The target is a cation/H(+) antiporter 15-like protein from the clover Trifolium medium, possibly a single domain of it. Its binding site spans beta strands and a neighbouring helix, with hydrophobic side chains flanked by acidic ones.

Target sequence: MKFCICMIFIGGPDDREALAVAWRMAGHPGIQLSVVRMLLFDEAAEVDTSCHTEAQGILSVVMDSDMQNDLDDEYLNSFRLTAVSNNDSISYSEVDVHSGEDIPIVLNELESLGCDLYINLEL

The binder is a nanobody, numbered sequentially along its chain.

Starting sequence: EVQLVESGGGLVQAGGSLGLSCSASGLTSRSIYEGWYRQAPGKQREFVARIFGSGYTSYADTVKGRFTISRDNAKNTVYLQMNSLKPEDTAVYYCSSFDSNFQNYWGQGTLVTVSS

Predicted complex (target, then binder):
């Protein structure tokens, strides 16, 4: 394997599309793909959760976020079962994050691994 | 094969202190981070503390100020110093590691019982 791609998956339609692109690239025999899902818990996950305790419009926002989480889970499960299981050059891992302050630290550590291409390294 | 082995668990009275160790063997890659989790009977496993390759540390709010995570790279050992222990700290403590090959490893756990 010559070209290492690290794709950081946080969630939402843009990340699902980015993973679809990275997945197609990993079909090439010279590419190794590592997908790292950042699972946001506690304080890291609460950026927009205060909205769900207010008016009806805010509840609509919370439901959209829950739908995106469900779509993320469905897509990543399909990715794991089809791509990761069938190709030794593709890997999937999860990193739990419990404080928003930890996010840039995790990203810096992943950058230090020296992959040739990073997808979604920026937040 | 990478193996993580916890030690140092036991019975301690509330207000006391206890130090846990996690010894790693079979390492072939650099660790991105090592950490501690715990699981009390009938509860979900929860995050306790983590130390990154850079030396940055992160703690759950429930243990911040009482617990300290540290690492001795020469010994491939991660420590958790637990002070001012409370009965609610009673749990099986698990060591974990995430390495530069994106692999997660877990130890078998060590029991900590804090009596009042």
């Amino acid at each position: 394997m010559k070209f290492c791609i690290c794709m950081i998956f946080i969630g939402g339609p843009d990340d699902r599309e980015a993973l679809a692109v990275a997945w197609r690239m990993a079909g090439h025999p010279g590419i190794q793909l590592s997908v790292v899902r950042m699972l946001l818990f506690d304080e890291a996950a609460e950026v927009d959760t205060s909205c769900h305790t207010e008016a009806q419009g805010i509840l609509s926002v919370v439901m959209d976020s829950d739908m995106q989480n469900d779509l993320d889970d469905e897509y990543l499960n399909s990715f794991r079962l089809t791509a990761v299981s069938n190709n030794d050059s593709i890997s999937y891992s999860e990193v739990d994050v419990h404080s928003g302050e930890d996010i840039p630290i995790v990203l810096n550590e992943l950058e230090s691994l020296g992959c040739d291409l990073y997808i979604n390294l920026e937040l | 094969e990478v193996q993580l082995v916890e030690s140092g668990g036991g019975l301690v009275q509330a207000g006391g202190s206890l130090g846990l160790s996690c010894s790693a063997s079979g390492l072939t890659s650099r660790s991105i981070y090592e950490g501690w989790y715990r699981q009390a009977p009938g509860k979900q496993r929860e995050f306790v503390a983590r130390i990154f390759g850079s030396g940055y540390t992160s703690y759950a709010d429930t243990v911040k100020g009482r617990f300290t995570i540290s690492r001795d790279n020469a010994k491939n050992t991660v420590y958790l110093q637990m002070n001012s222990l409370k009965p609610e700290d009673t749990a099986v403590y698990y060591c974990s590691s995430f390495d530069s090959n994106f692999q997660n490893y877990w130890g078998q756990g060590t029991l900590v019982t804090v009596s009042s």

Initially, the binder's Arg30 and Arg50 form salt bridges with target Glu109 and Asp96, respectively. Its Ile32 and Phe52 lie against the helix, and its Tyr33 and Phe98 against strand residue Val95. Each mutant is made from the best design so far, the incumbent, and compared with it. All structures and effects on binding are computed estimates, not measurements.

## Mutant 1: R50H + F98Y

The R50H + F98Y mutant is predicted to bind less strongly than the incumbent. His50 still touches target Asp96 but loses arginine's salt bridge and hydrogen bond to that residue's backbone, and binder Tyr37 stops packing there. Tyr98 adds a hydrogen bond to target Ser93. Histidine, shorter and mostly uncharged, is the likelier liability.

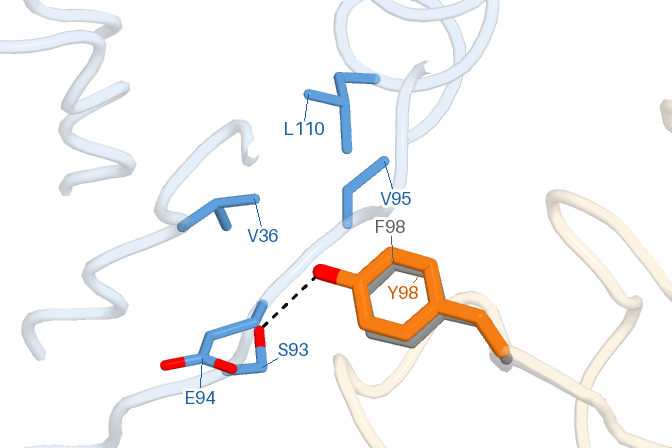
F98Y beside target Ser93 and Val95, with the old side chain gray, the new one orange and target residues blue. These views use one predicted model apiece and draw its polar contacts as dashes; the discussion ignores those that don't recur across predictions.

## Mutant 2: F98Y + F102L

After F98Y + F102L, predicted binding improves. In CDR3, Tyr98 keeps the ring's packing on target Ser93 and Val95 and hydrogen-bonds to Ser93. Leu102 gives up target Cys6, Ser34 and Val36, retains Leu113, and gains a bond from its backbone to Ser93. Better polar pairing may outweigh the lost packing, although neither change is isolated. This mutant becomes the incumbent.

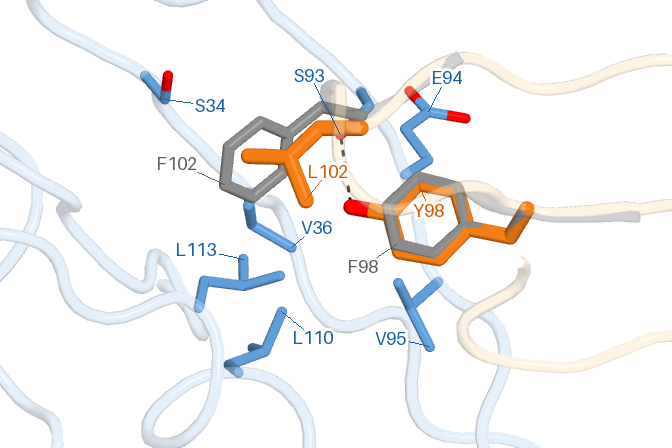
F98Y + F102L with target Ser34, Val36, Ser93, Val95 and Leu113.

## Mutant 3: T57L + S100G

With T57L + S100G, modelled binding is essentially unaffected. Position 57 has no stable target contact and position 100 only grazes target Leu113, before and after. Binder Leu102 gains packing on target Val36, while binder Tyr56 loses its hydrogen bond to target Asp102. The incumbent stays.

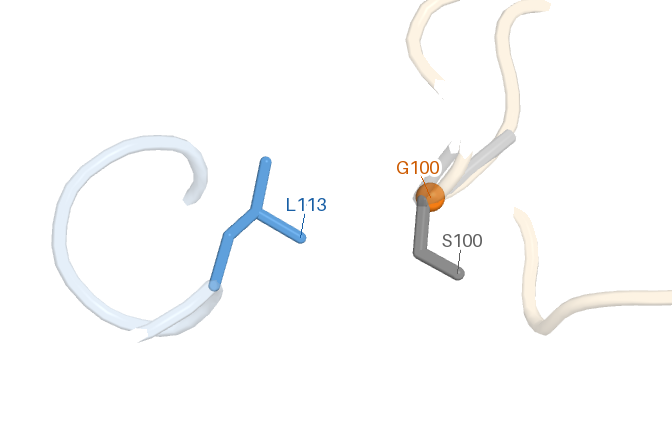
S100G next to target Leu113.

## Mutant 4: I32Y + F52Y

Predicted binding under I32Y + F52Y is severely impaired, and no reliable complex emerges. In the incumbent, Ile32 packs against target Glu109 and Leu113, and Phe52 against Ile105 and Val106. This largely nonpolar helix face may not accommodate the added bulk and hydroxyls.

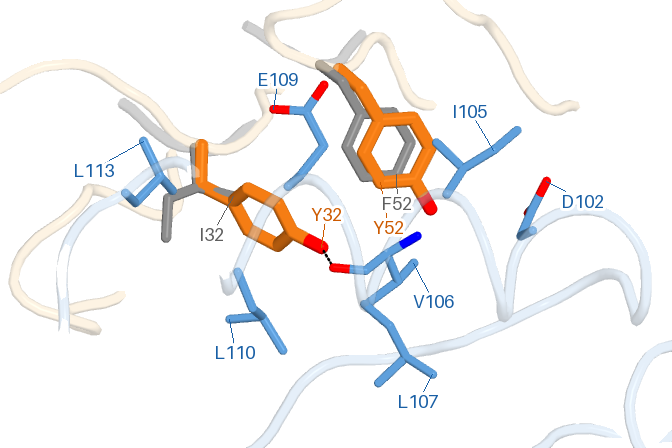
I32Y + F52Y with target Ile105, Val106, Glu109 and Leu113.

## Mutant 5: Y56G + S58T

Y56G + S58T is expected to make little difference to binding, and is not kept. Gly56 loses tyrosine's contacts with target Asp102 and Ile105, while Thr58 keeps the hydrogen bond to Asp102 and adds packing. Binder Arg50 and Phe52 gain packing on target Asp96 and Asp102, respectively, perhaps compensating, though binder Ile32 leaves target Leu113.

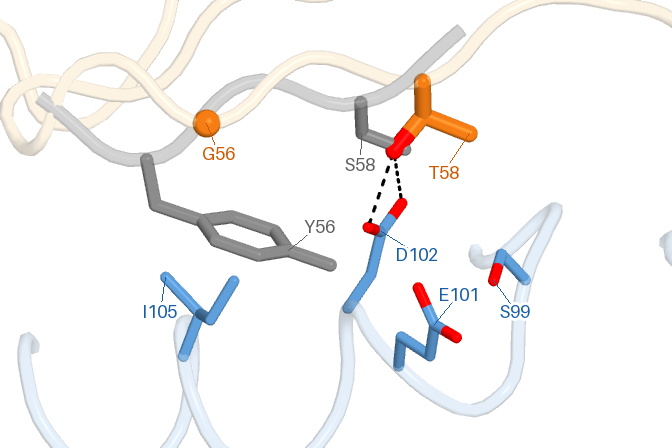
Y56G + S58T near target Asp102 and Ile105.

## Mutant 6: I32Y + G53H

The I32Y + G53H mutant is predicted to bind far less strongly, with no dependable placement on the target. Tyrosine again replaces the compact Ile32, and histidine adds a ring where Gly53 only brushed target Glu109. Either could crowd the helix.

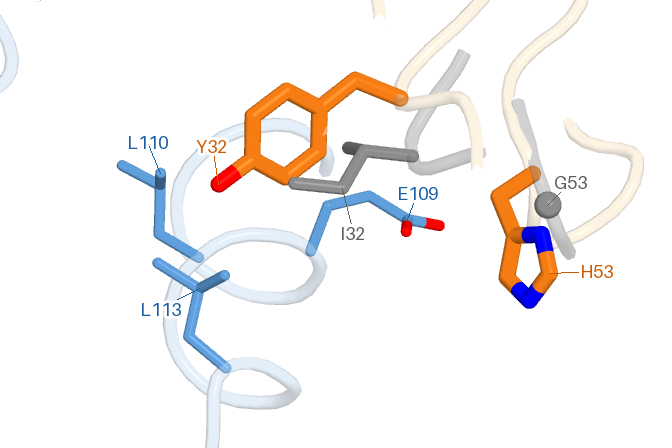
I32Y + G53H with target Glu109, Leu110 and Leu113.

## Mutant 7: R50P + S58T

After R50P + S58T, predicted binding is reduced, and the binder docks differently. Pro50 contacts target Ile103 instead of pairing with Asp96, and Thr58 has no lasting contact. Because S58T was tolerated alongside Y56G, losing the arginine is the more plausible cause.

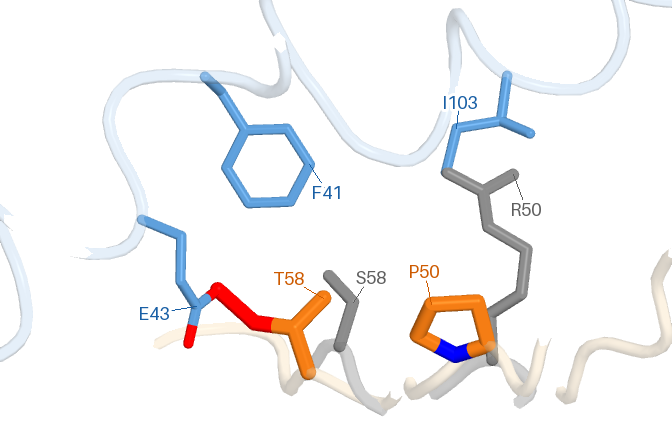
R50P + S58T with target Phe41, Glu43 and Ile103, the old binder superposed on the new pose.

## Mutant 8: I32F + N104V

With I32F + N104V, computed binding suffers greatly and the pose is uncertain. Asn104 was only marginally in touch with target Ser93 and Glu94, so suspicion falls on replacing the well-packed Ile32, here with a ring lacking any hydroxyl.

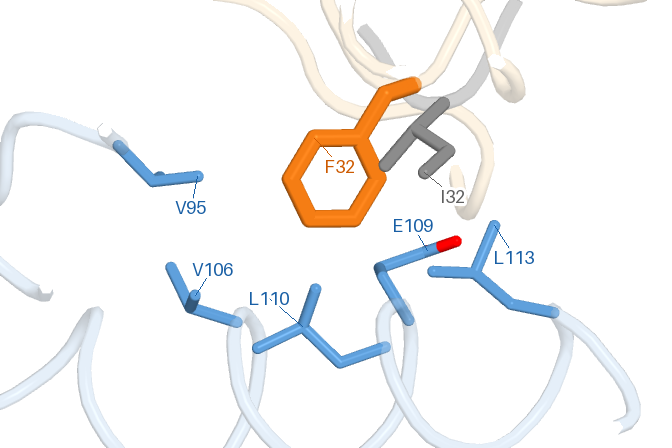
I32F with target Val106, Glu109 and Leu113.

## Mutant 9: G53K + S54R

Predicted binding under G53K + S54R is strongly impaired. Both new CDR2 side chains form salt bridges with target Glu109, and binder Phe52 and Asn104 gain contacts. However, the hydrogen bonds from the position 54 backbone to Glu109 and from binder Arg30 to target Ser112 disappear. The contacts do not explain so large a drop; crowding positive charges near Arg30 may contribute.

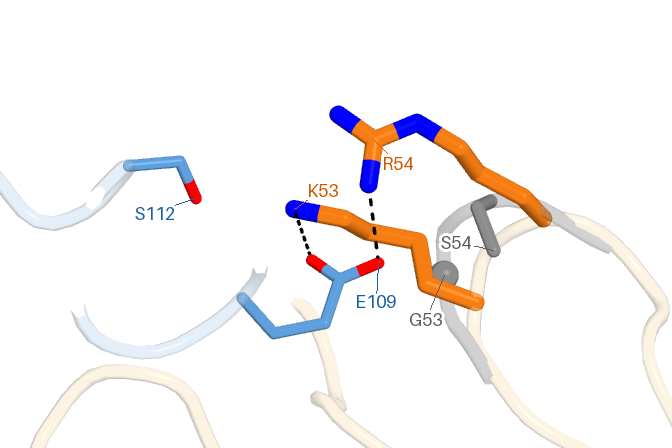
G53K + S54R beside target Glu109 and Ser112.

## Mutant 10: I32G + S54A

I32G + S54A is expected to weaken binding sharply, and yields no trustworthy pose. Glycine removes the side chain that covered target Glu109 and Leu113, suggesting that position 32 needs some bulk. Ser54 bonded to Glu109 through its backbone, which alanine could in principle also do.

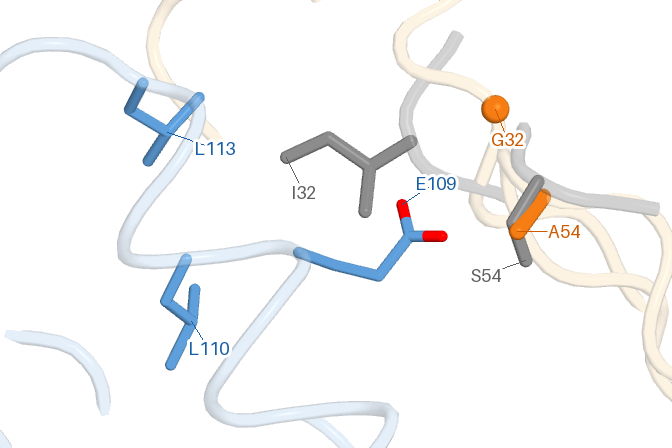
I32G + S54A with target Glu109, Leu110 and Leu113.

## Mutant 11: S54T + S58E

The S54T + S58E mutant is predicted to bind much less strongly, and cannot be placed with confidence. Glutamate replaces a serine that hydrogen-bonded to target Asp102, so charge repulsion is plausible. Branched Thr54 might also disturb the backbone bond to target Glu109.

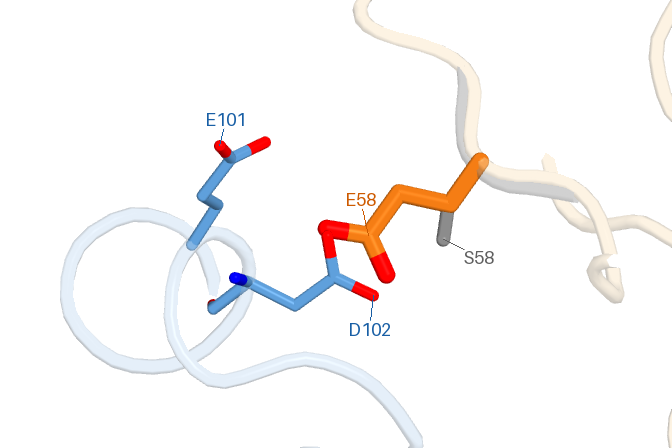
S58E near target Glu101 and Asp102, with the mutant superposed on the earlier pose.

## Mutant 12: I32R + L102I

After I32R + L102I, predicted binding is greatly reduced, without a reliable pose. Both original side chains packed on target Leu113. Arginine brings charge to that hydrophobic contact, while isoleucine's branching may alter the backbone bond to target Ser93.

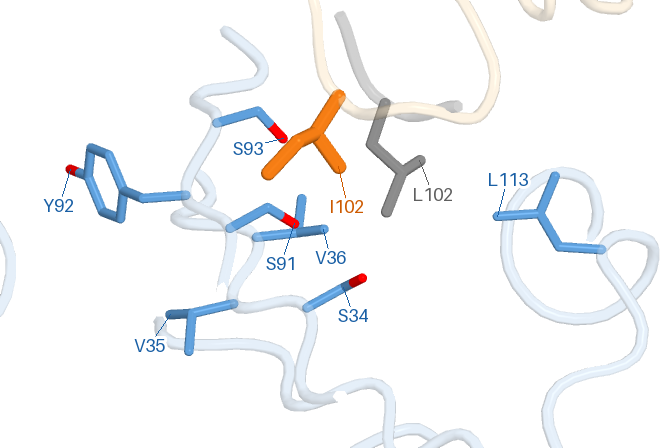
L102I with target Ser34, Val36, Ser93 and Leu113, the mutant superposed on the earlier pose.

## Mutant 13: I32K + F52K

With I32K + F52K, modelled binding suffers severely and no convincing complex forms. Despite the acids nearby, lysines are probably poor replacements for side chains that covered target Ile105, Val106 and Leu113, since burying charge is costly.

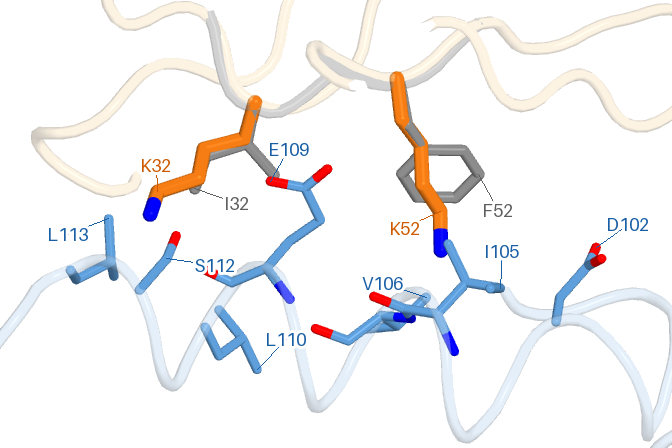
I32K + F52K with target Ile105, Val106, Glu109 and Leu113, the mutant superposed on the earlier pose.

## Mutant 14: Y33F + Y56I

Predicted binding under Y33F + Y56I is roughly preserved. Phe33 still packs on target Val95, and Ile56 on target Ile105, without tyrosine's hydrogen bond to Asp102. Binder Phe52 gains contact with target Asp102, and binder Asn104 bonds to the target Glu94 backbone. Neither hydroxyl appears essential. The incumbent stays.

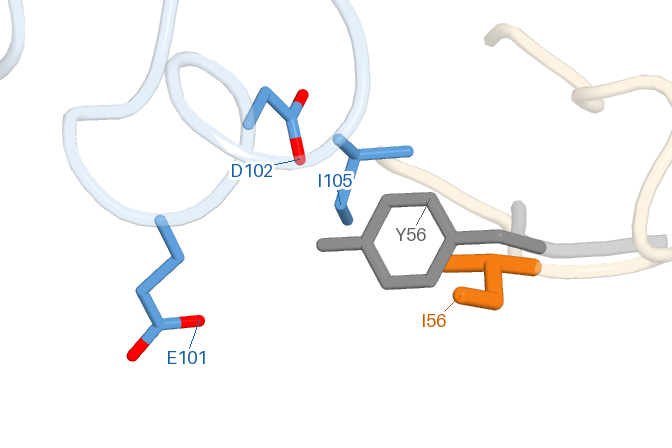
Y56I beside target Glu101, Asp102 and Ile105.

## Mutant 15: F52L + Y56Q

F52L + Y56Q is expected to impair binding heavily, leaving the pose unresolved. Both rings that rested on target Ile105 are removed. Since position 56 tolerated glycine and isoleucine in other mutants, the loss of Phe52 is the stronger suspect.

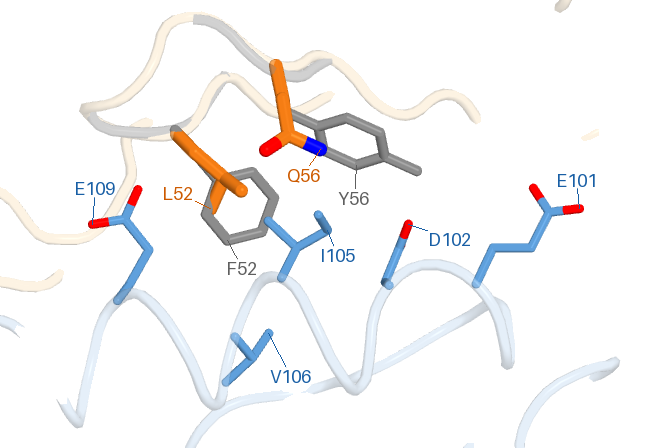
F52L + Y56Q with target Asp102, Ile105 and Val106, the mutant superposed on the earlier pose.

## Mutant 16: Y98L + S100Y

The Y98L + S100Y mutant is predicted to bind far less strongly. Leu98 keeps target Val95 but loses Ser93. Tyr100 reaches target Glu109, Ser112 and Leu113, while binder Arg30, Ile32 and Tyr37 lose interactions with Ser112, Leu113 and Asp96, respectively. The new ring may displace established contacts.

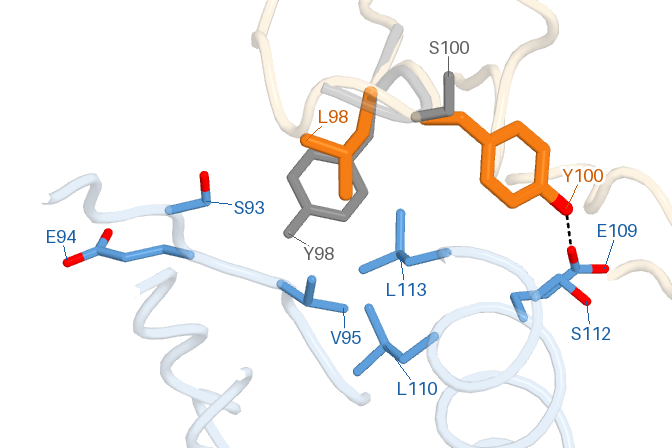
Y98L + S100Y with target Ser93, Val95, Glu109, Ser112 and Leu113.

## Mutant 17: T57L + N104T

After T57L + N104T, predicted binding improves. Leu57, like threonine, makes no stable target contact, and Thr104 only grazes target Glu94. Hydrogen bonds from binder Tyr56 to target Asp102 and from the binder's Leu102 backbone to target Ser93 are lost, so these contacts do not explain the gain. This mutant becomes the incumbent.

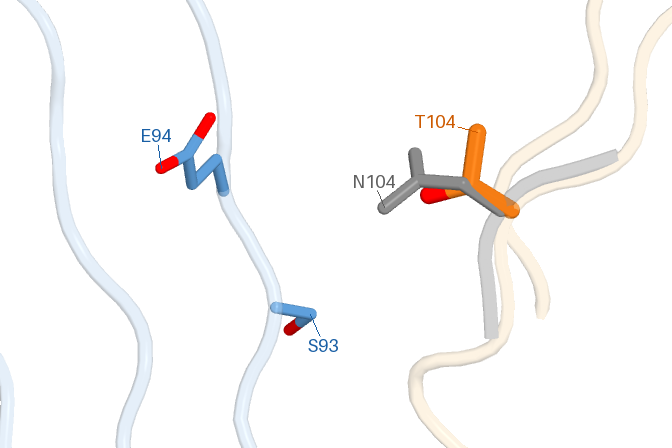
N104T near target Ser93 and Glu94.

## Mutant 18: S100G + L102V

With S100G + L102V, computed binding suffers. Gly100 remains peripheral, while the shorter Val102 contacts target Ser34 instead of Leu113. Binder Phe52 and Ser54 gain contacts with target Glu109, and binder Tyr56 with target Asp102. S100G was tolerated earlier, which points toward the valine. The incumbent stays.

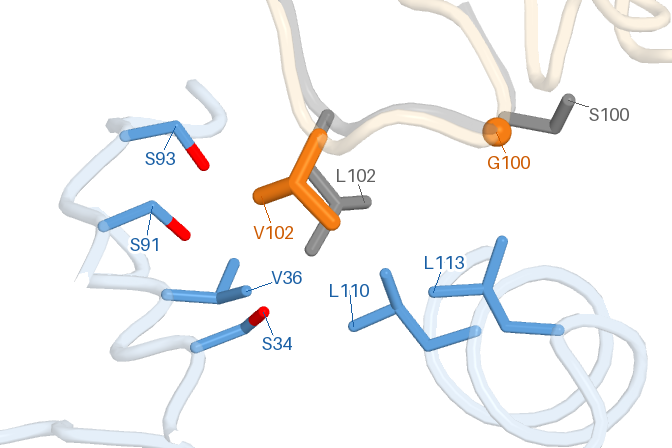
S100G + L102V with target Ser34, Val36 and Leu113.

## Final design and target preferences

The best design carries T57L + F98Y + F102L + N104T. It is predicted to bind far better than the starting nanobody, with a confidently modelled interface.

Final sequence: EVQLVESGGGLVQAGGSLGLSCSASGLTSRSIYEGWYRQAPGKQREFVARIFGSGYLSYADTVKGRFTISRDNAKNTVYLQMNSLKPEDTAVYYCSSYDSNLQTYWGQGTLVTVSS

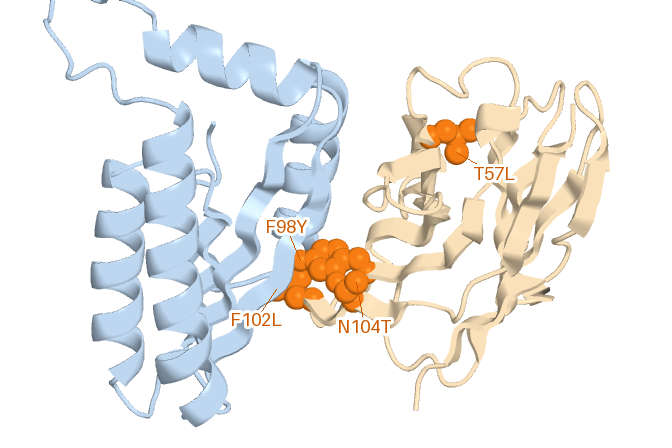
The final complex, with the target pale blue, the binder pale orange and side chains that differ from the start as orange spheres.

The predictions favor a hydrophobic centre: binder Ile32 and Leu102 on target Leu113, Phe52 on Ile105 and Val106, and aromatic rings at 33 and 98 on Val95, with Tyr98 also bonding to Ser93. Around it, they favor binder Arg30 against target Glu109, Arg50 against Asp96 and Asp102, small residues at 53 and 54, and a small hydroxyl side chain at 58. The binder's framework contributes Tyr37 on target Asp96 and Phe47 on His98. Binder position 56 appears more permissive.

Because changes came in pairs, individual assignments remain inferences. The predictions argue against replacing the binder's Ile32, Arg50 or Phe52, placing an acid at 58, a bulky ring at 100 or a beta-branched residue at 102, and adding positive charge along the helix simply because the target is acidic.